# A nanobody against a Methanobacteriaceae protein adenylyltransferase

Target adenylyltransferase: MKTCQLNDPEKESLKEKLASKIKTYPEILFCYIHGSFLEGAWFRDVDLAVYLKDDSFKDVFSYEHKVSLELEGLISLPVDLKILNVTPLSFRYQVSKGEVLFSRDEELRTDFLERTWQLYLDLKPIREEYYRELLEE

Starting nanobody: QVQLVESGGGLVRTGGSLRLSCAASGSISSKQDRKWYRQAPGLQREWIATIGPRFPNLYASSVEGRFTGSRENEETVYLYLNNLEPEDTAVYYCEVFDPGRIKRYWGQGTQVTVSS

The two are predicted to dock like this:
Amino acid sequence: MKTCQLNDPEKESLKEKLASKIKTYPEILFCYIHGSFLEGAWFRDVDLAVYLKDDSFKDVFSYEHKVSLELEGLISLPVDLKILNVTPLSFRYQVSKGEVLFSRDEELRTDFLERTWQLYLDLKPIREEYYRELLEE
Amino acid sequence: QVQLVESGGGLVRTGGSLRLSCAASGSISSKQDRKWYRQAPGLQREWIATIGPRFPNLYASSVEGRFTGSRENEETVYLYLNNLEPEDTAVYYCEVFDPGRIKRYWGQGTQVTVSS
């Protein structure tokens, strides 16, 4: 797979293009962009994560594949889109540190952030305590 | 901990403009969204804008096209209120979410009153 390099204006233009298109999907309540697109000069694909209305994710694989292809067609770069509603907590936590690309319900997005961080941080001390006990005498 | 102070409210005629300011102190990052809410008497607090670390900002449909947010630096954001209407009369609040403490911080608010 080829890696890509875009300067900051090109990245901003791409984000605007994606946000405009993502707005046209009424089931998408908010969308994050994350991964190497945000962090580095080089990336292989554009990582997106979307939060859908409750009744919109009955066929997760088909939805992710179809929308990824539509967005790839728009920007001529590989797109990897995931549905947050059904992802593991650790993935949701990593995504929440990314950048919001689009949102039509900011109270819902705030609740998502609070819930994700609450659950993730609450589990961390338990894991650390478990490992600490294994290593004692 | 984070402290937020809003300013710039006042009395203005219909069609007028104001610039609100939200200054933060304490442990704050430009990577944290700064949000604006408003609350009219007897109503629930209403989200109106999210000013992110980068473009685009997000706006509620009721203010889109009339209100514009900007970030001055890590501590200070502005909200430009244009073409104000009596229905915009409210206390305007600034908010930030601190993920490390899992806590939303609010300012004390600034009153905006739009007269006919």

The target site spans strand residues E99 to S103, a helical stretch from E106 to L121, and another helix bearing E12, K15 and E16. It is rich in glutamate, with nonpolar surface at V100, L113 and W117. Initially, binder D33, R54 and R104 form salt bridges with target R109, E99 and E107 respectively, while binder F97, P99 and I102 cover the region around target W117.

Numbering is sequential along each chain, rather than by an antibody scheme. Every structure and binding outcome here is a computational prediction, not a measurement. Each mutant is compared with the parent sequence, the best design up to that point.

## CDR1 and the base of CDR3

Is the Q32->Y mutant a poorer binder than the parent sequence?

Prediction: Yes, a poorer binder. Binder Q32 in CDR1 has no stable target contact, and the tyrosine mutant cannot be placed reliably, so contacts do not explain the loss.

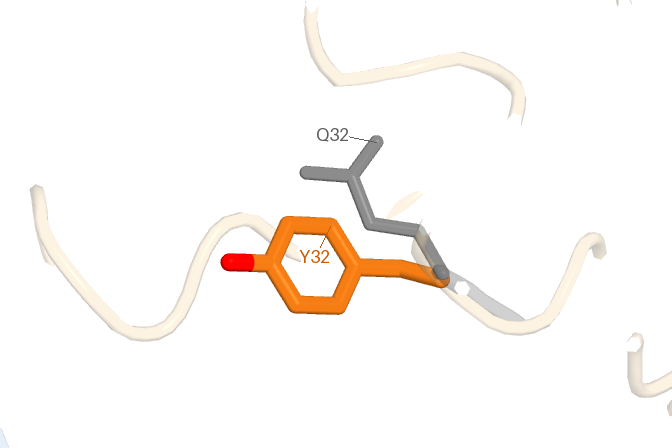
Q32->Y is overlaid on the parent's pose, old side chain gray and new orange, with no target residue (blue in other close-ups) near enough to draw. Throughout, dashed lines are the polar contacts of just the one model drawn; some don't hold up in repeat predictions, and the text doesn't count them.

Is the R104->H mutant best tagged better, worse or tie?

Prediction: Worse. Binder R104 in CDR3 pairs with target E107 and rests against target T110. The mutant has no dependable pose; histidine, shorter and mostly neutral, probably cannot sustain the salt bridge.

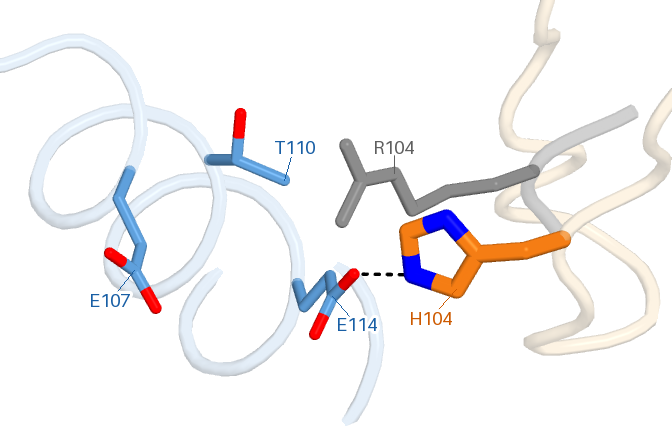
R104->H is shown with target E107, T110 and E114.

## CDR2 and the target strand

Gain, loss or no change from R54->K?

Prediction: Loss. Binder R54 lies against target E99 in a salt bridge. Lysine keeps the charge, yet the mutant's placement is uncertain, suggesting that charge alone cannot replace arginine here.

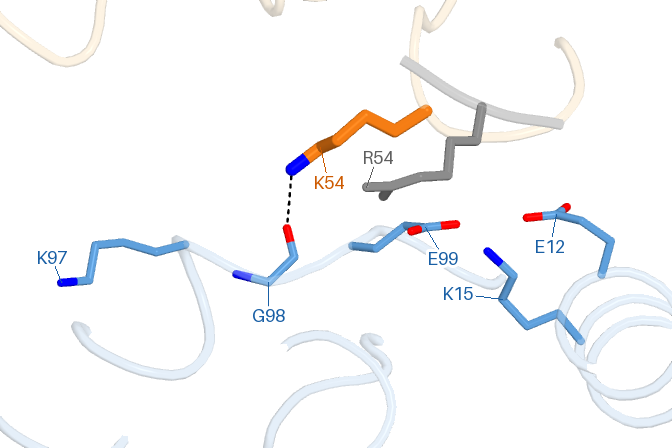
R54->K is shown with target E12, K15 and E99.

Does the F55->L mutant bind more poorly than the parent sequence?

Prediction: Yes, more poorly. Binder F55 only grazes target E99, and the leucine mutant has no trustworthy pose. So faint a contact hardly explains the result.

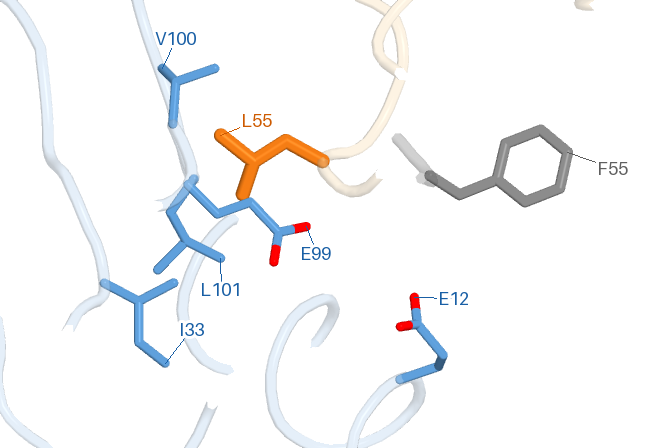
F55->L is overlaid on the parent's pose near target E12, E99 and V100.

Better, worse or tie: which describes L58->F?

Prediction: Better. Binder L58 leans on target E106, whereas phenylalanine lies along target V100, L101 and F102. Its broad ring plausibly covers this largely nonpolar strand more fully. Elsewhere, binder I102 trades target L121 for E114. The edit joins the parent sequence.

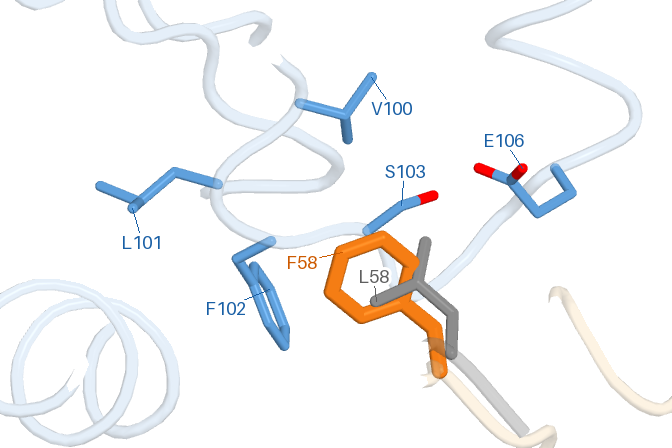
L58->F is shown with target V100 to S103 and E106.

## CDR3 on the helix, CDR2 on the strand

Gain, loss or no change from P99->Y?

Prediction: A large loss. Binder P99 in CDR3 sits against target W117, and with tyrosine no convincing complex emerges. Proline may both shape the loop and fit compactly against the indole ring.

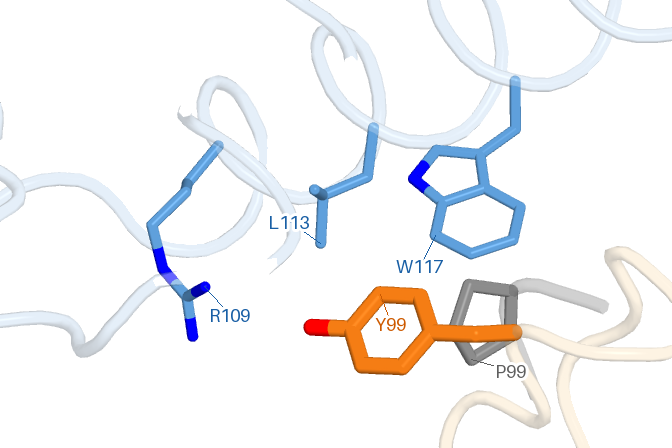
P99->Y is overlaid on the parent's pose near target R109, L113 and W117.

Is the I102->S mutant a poorer binder than the parent sequence?

Prediction: Yes, far poorer. Binder I102 in CDR3 nestles among target E114, W117 and Q118. The mutant cannot be positioned with confidence, perhaps because small, polar serine leaves the tryptophan and its neighbours uncovered.

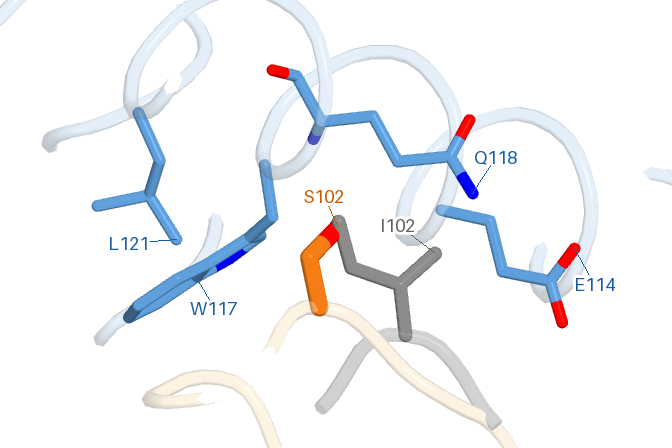
I102->S is shown with target E114, W117 and Q118.

Which tag fits R54->G together with I102->V: better, worse or tie?

Prediction: Better, by a wide margin. In this parent, binder R54 bridges to target E12 and E99 but sits near the positive target K15. Glycine only brushes the glutamates, and neighbouring binder F55 gains contact with target E12. Valine keeps isoleucine's contacts with target E114, W117 and Q118. Relief of crowding or repulsion in CDR2 may help, but neither edit can be credited alone. Both are carried forward.

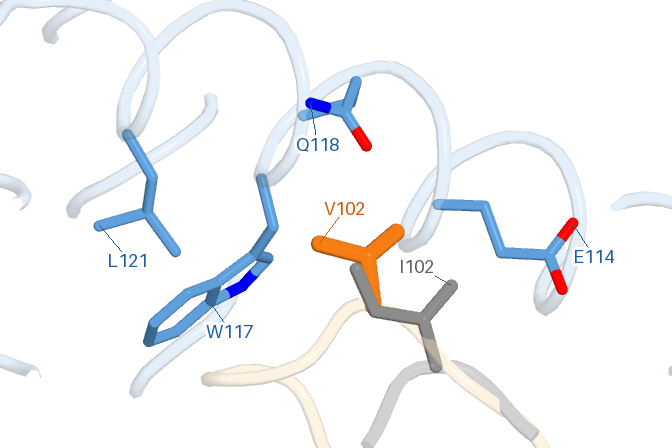
I102->V is shown with target E114, W117 and Q118.

## CDR1 and CDR2

Gain, loss or no change from S27->R with F58->Q?

Prediction: A large loss. Binder position 27 in CDR1, previously without a lasting contact, now reaches target L135. Binder F58 covers target V100, S103 and E106 in this parent, while glutamine merely skims S103. Losing the ring is a likely cause, though the edits are not separated.

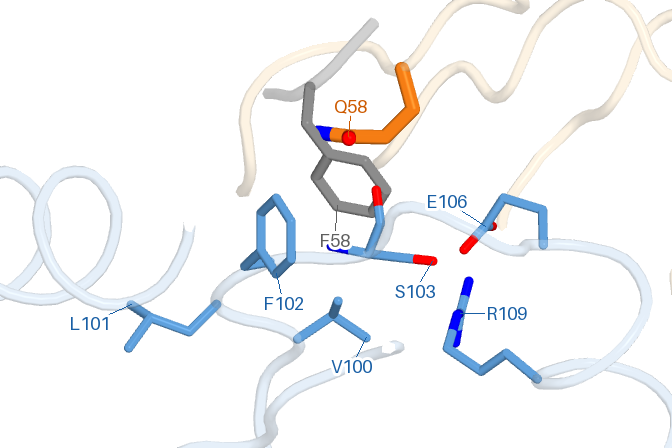
F58->Q is shown with target V100, S103 and E106.

Is the mutant with S27->K and F58->M a poorer binder than the parent sequence?

Prediction: Yes, far poorer. Neither serine nor lysine at binder position 27 engages the target steadily. Methionine meets target V100, F102 and S103 but loses E106. A flexible chain may substitute poorly for a flat ring, although both mutants that replace F58 also add a positive charge at 27, which could contribute.

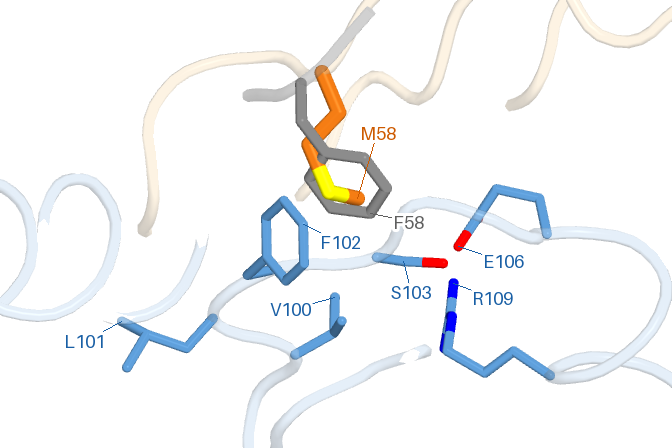
F58->M is shown with target V100, F102 and S103.

Is G54->S best tagged better, worse or tie?

Prediction: Tie. Serine hydrogen-bonds to target E99, which glycine scarcely reaches. Meanwhile binder F55 loses target E12, and binder E64 loses its salt bridge to target K23, so the changes may cancel. Glycine stays.

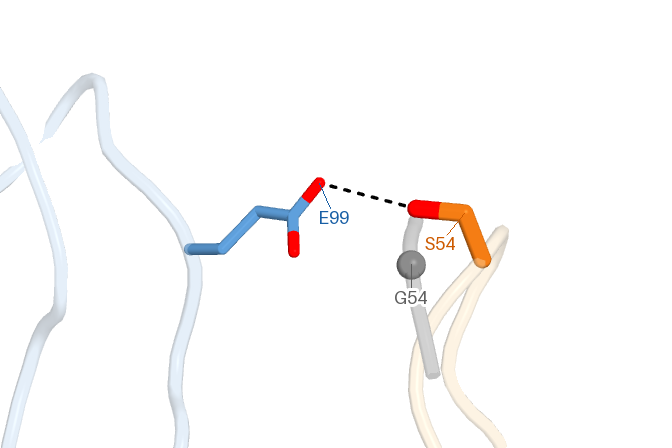
G54->S is shown with target E99.

## Along CDR3

Gain, loss or no change from D98->V?

Prediction: No appreciable change. Neither side chain holds a target contact, which may explain why removing the charge matters little. The parent sequence keeps D98.

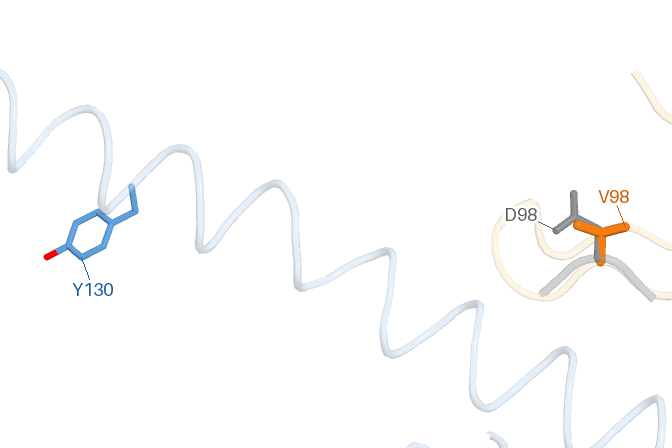
D98->V is shown with target Y130.

Does the V102->Q mutant bind more poorly than the parent sequence?

Prediction: Yes, much more poorly. Binder V102 fits against target E114, W117 and Q118, whereas glutamine leaves the pose unresolved. Together with the serine result, this suggests that the position needs a branched, nonpolar side chain.

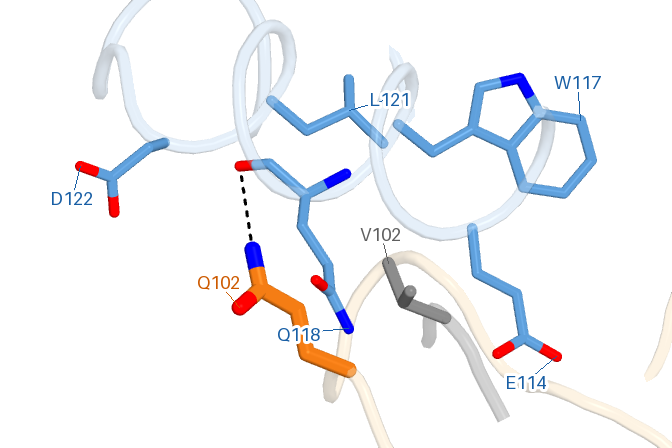
V102->Q is shown with target E114, W117 and Q118.

## The CDR2 and CDR3 loops

Better, worse or tie: which describes F55->K?

Prediction: Better. Binder F55 rests on target E12 and E16, its backbone hydrogen-bonded to E12. Lysine instead runs along target E99 and V100 and hydrogen-bonds to the V100 backbone. Binder G54 gains a backbone hydrogen bond to target K15, and binder P56 meets target E16. A long, positive side chain plausibly suits this acidic strand edge and lets CDR2 resettle. The edit is kept.

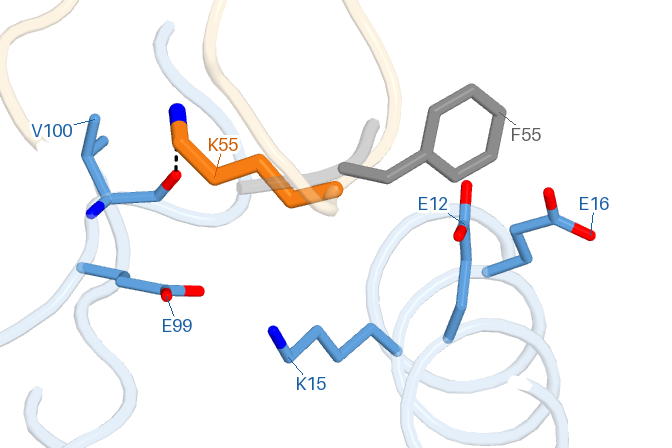
F55->K is shown with target E12, E16, E99 and V100.

Gain, loss or no change from G54->L?

Prediction: Loss. Glycine's backbone hydrogen bond to target K15 gives way to glancing contacts with target E12, K15 and E99. Binder K55 also loses its hydrogen bond to target V100, suggesting that leucine's bulk displaces the loop.

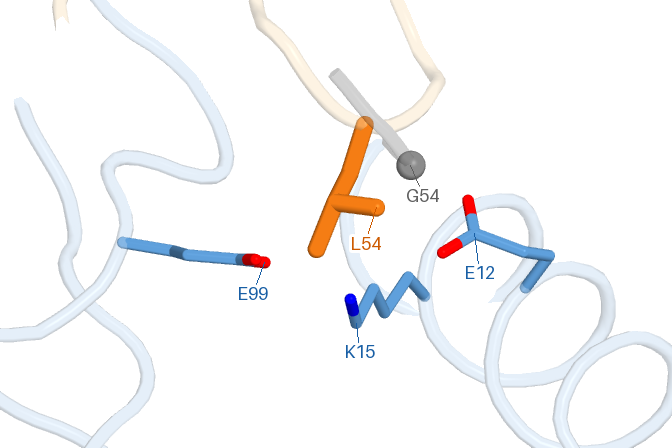
G54->L is shown with target E12, K15 and E99.

Is the P99->T mutant a poorer binder than the parent sequence?

Prediction: Yes, a poorer binder. Threonine retains proline's contact with target W117, but binder K55 loses its hydrogen bond to target V100, and binder P56 leaves target K15. Proline's rigidity may help seat the whole nanobody.

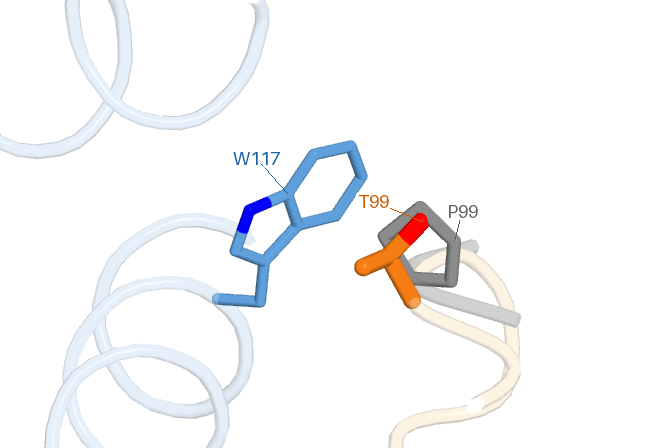
P99->T is shown with target W117.

Which tag fits G52->Q together with K55->F: better, worse or tie?

Prediction: Worse. Binder G52 has no regular partner, while glutamine meets target V100 and hydrogen-bonds to its backbone. Phenylalanine gives up lysine's bond to that backbone and lies against target L38 and E99. Binder G54 and P56 lose their hold on the target's K15 helix. Removing lysine probably contributes, given the F55->K result.

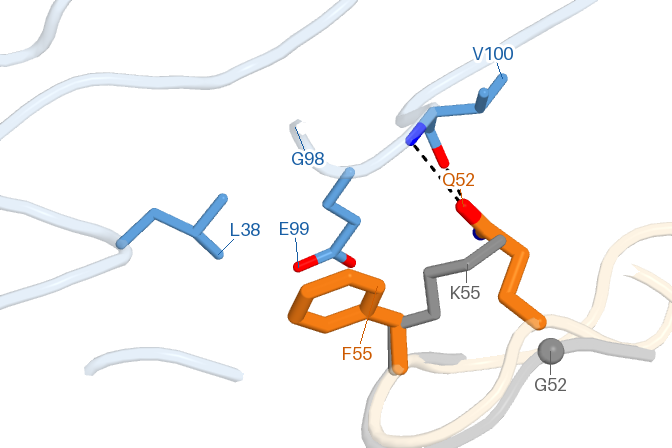
G52->Q and K55->F are shown near target L38, E99 and V100, with the parent overlaid on the new pose.

Gain, loss or no change from G52->Q alone?

Prediction: Essentially no change. Unlike glycine, glutamine lightly touches target V100. The hydrogen bonds of binder G54 and K55 disappear, perhaps offset by binder T50 and R104 settling against target E106 and E114. This points to K55->F as the costly edit in the preceding pair, and suggests neither bond is indispensable. G52 stays.

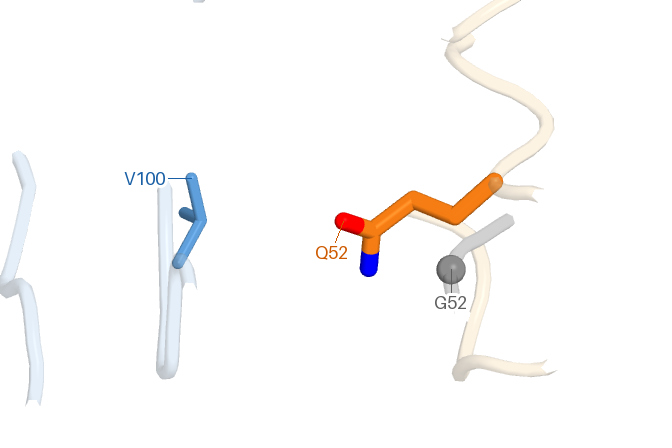
G52->Q is shown with target V100.

## The whole interface

The best design overall: QVQLVESGGGLVRTGGSLRLSCAASGSISSKQDRKWYRQAPGLQREWIATIGPGKPNFYASSVEGRFTGSRENEETVYLYLNNLEPEDTAVYYCEVFDPGRVKRYWGQGTQVTVSS

It carries R54->G, F55->K, L58->F and I102->V. It is predicted to bind far better than the start, with moderate confidence in the modelled interface.

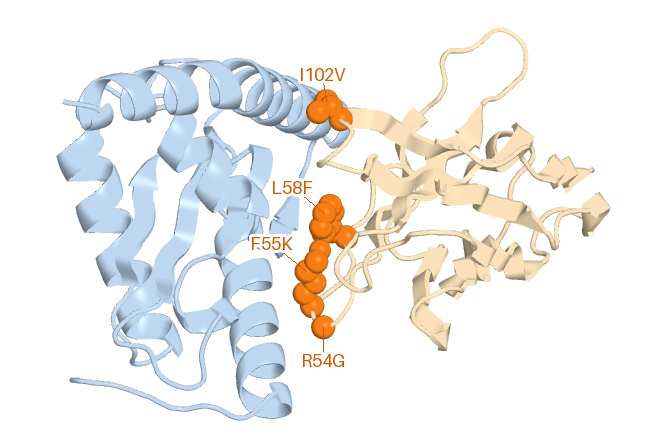
The final complex shows the target in pale blue and the binder in pale orange, with side chains changed from the start as orange spheres.

Along the target strand, the predictions favor an aromatic ring at binder position 58 and lysine at 55, beside a small residue at 54: glycine, with serine comparable where tried. Around target W117, they favor proline at binder position 99 and valine or isoleucine at 102. Binder R104 is preferred opposite target E107. Binder D33, K35, Y37, W47, T50 and F97 also line that helix, though no edit tests them.

The predictions tolerate glutamine at binder position 52 and valine at 98. They disfavor polar residues at 102, replacing P99, histidine at 104, tyrosine at 32, lysine at 54, leucine at 54 or 55, and losing the ring at 58 while adding positive charge at 27.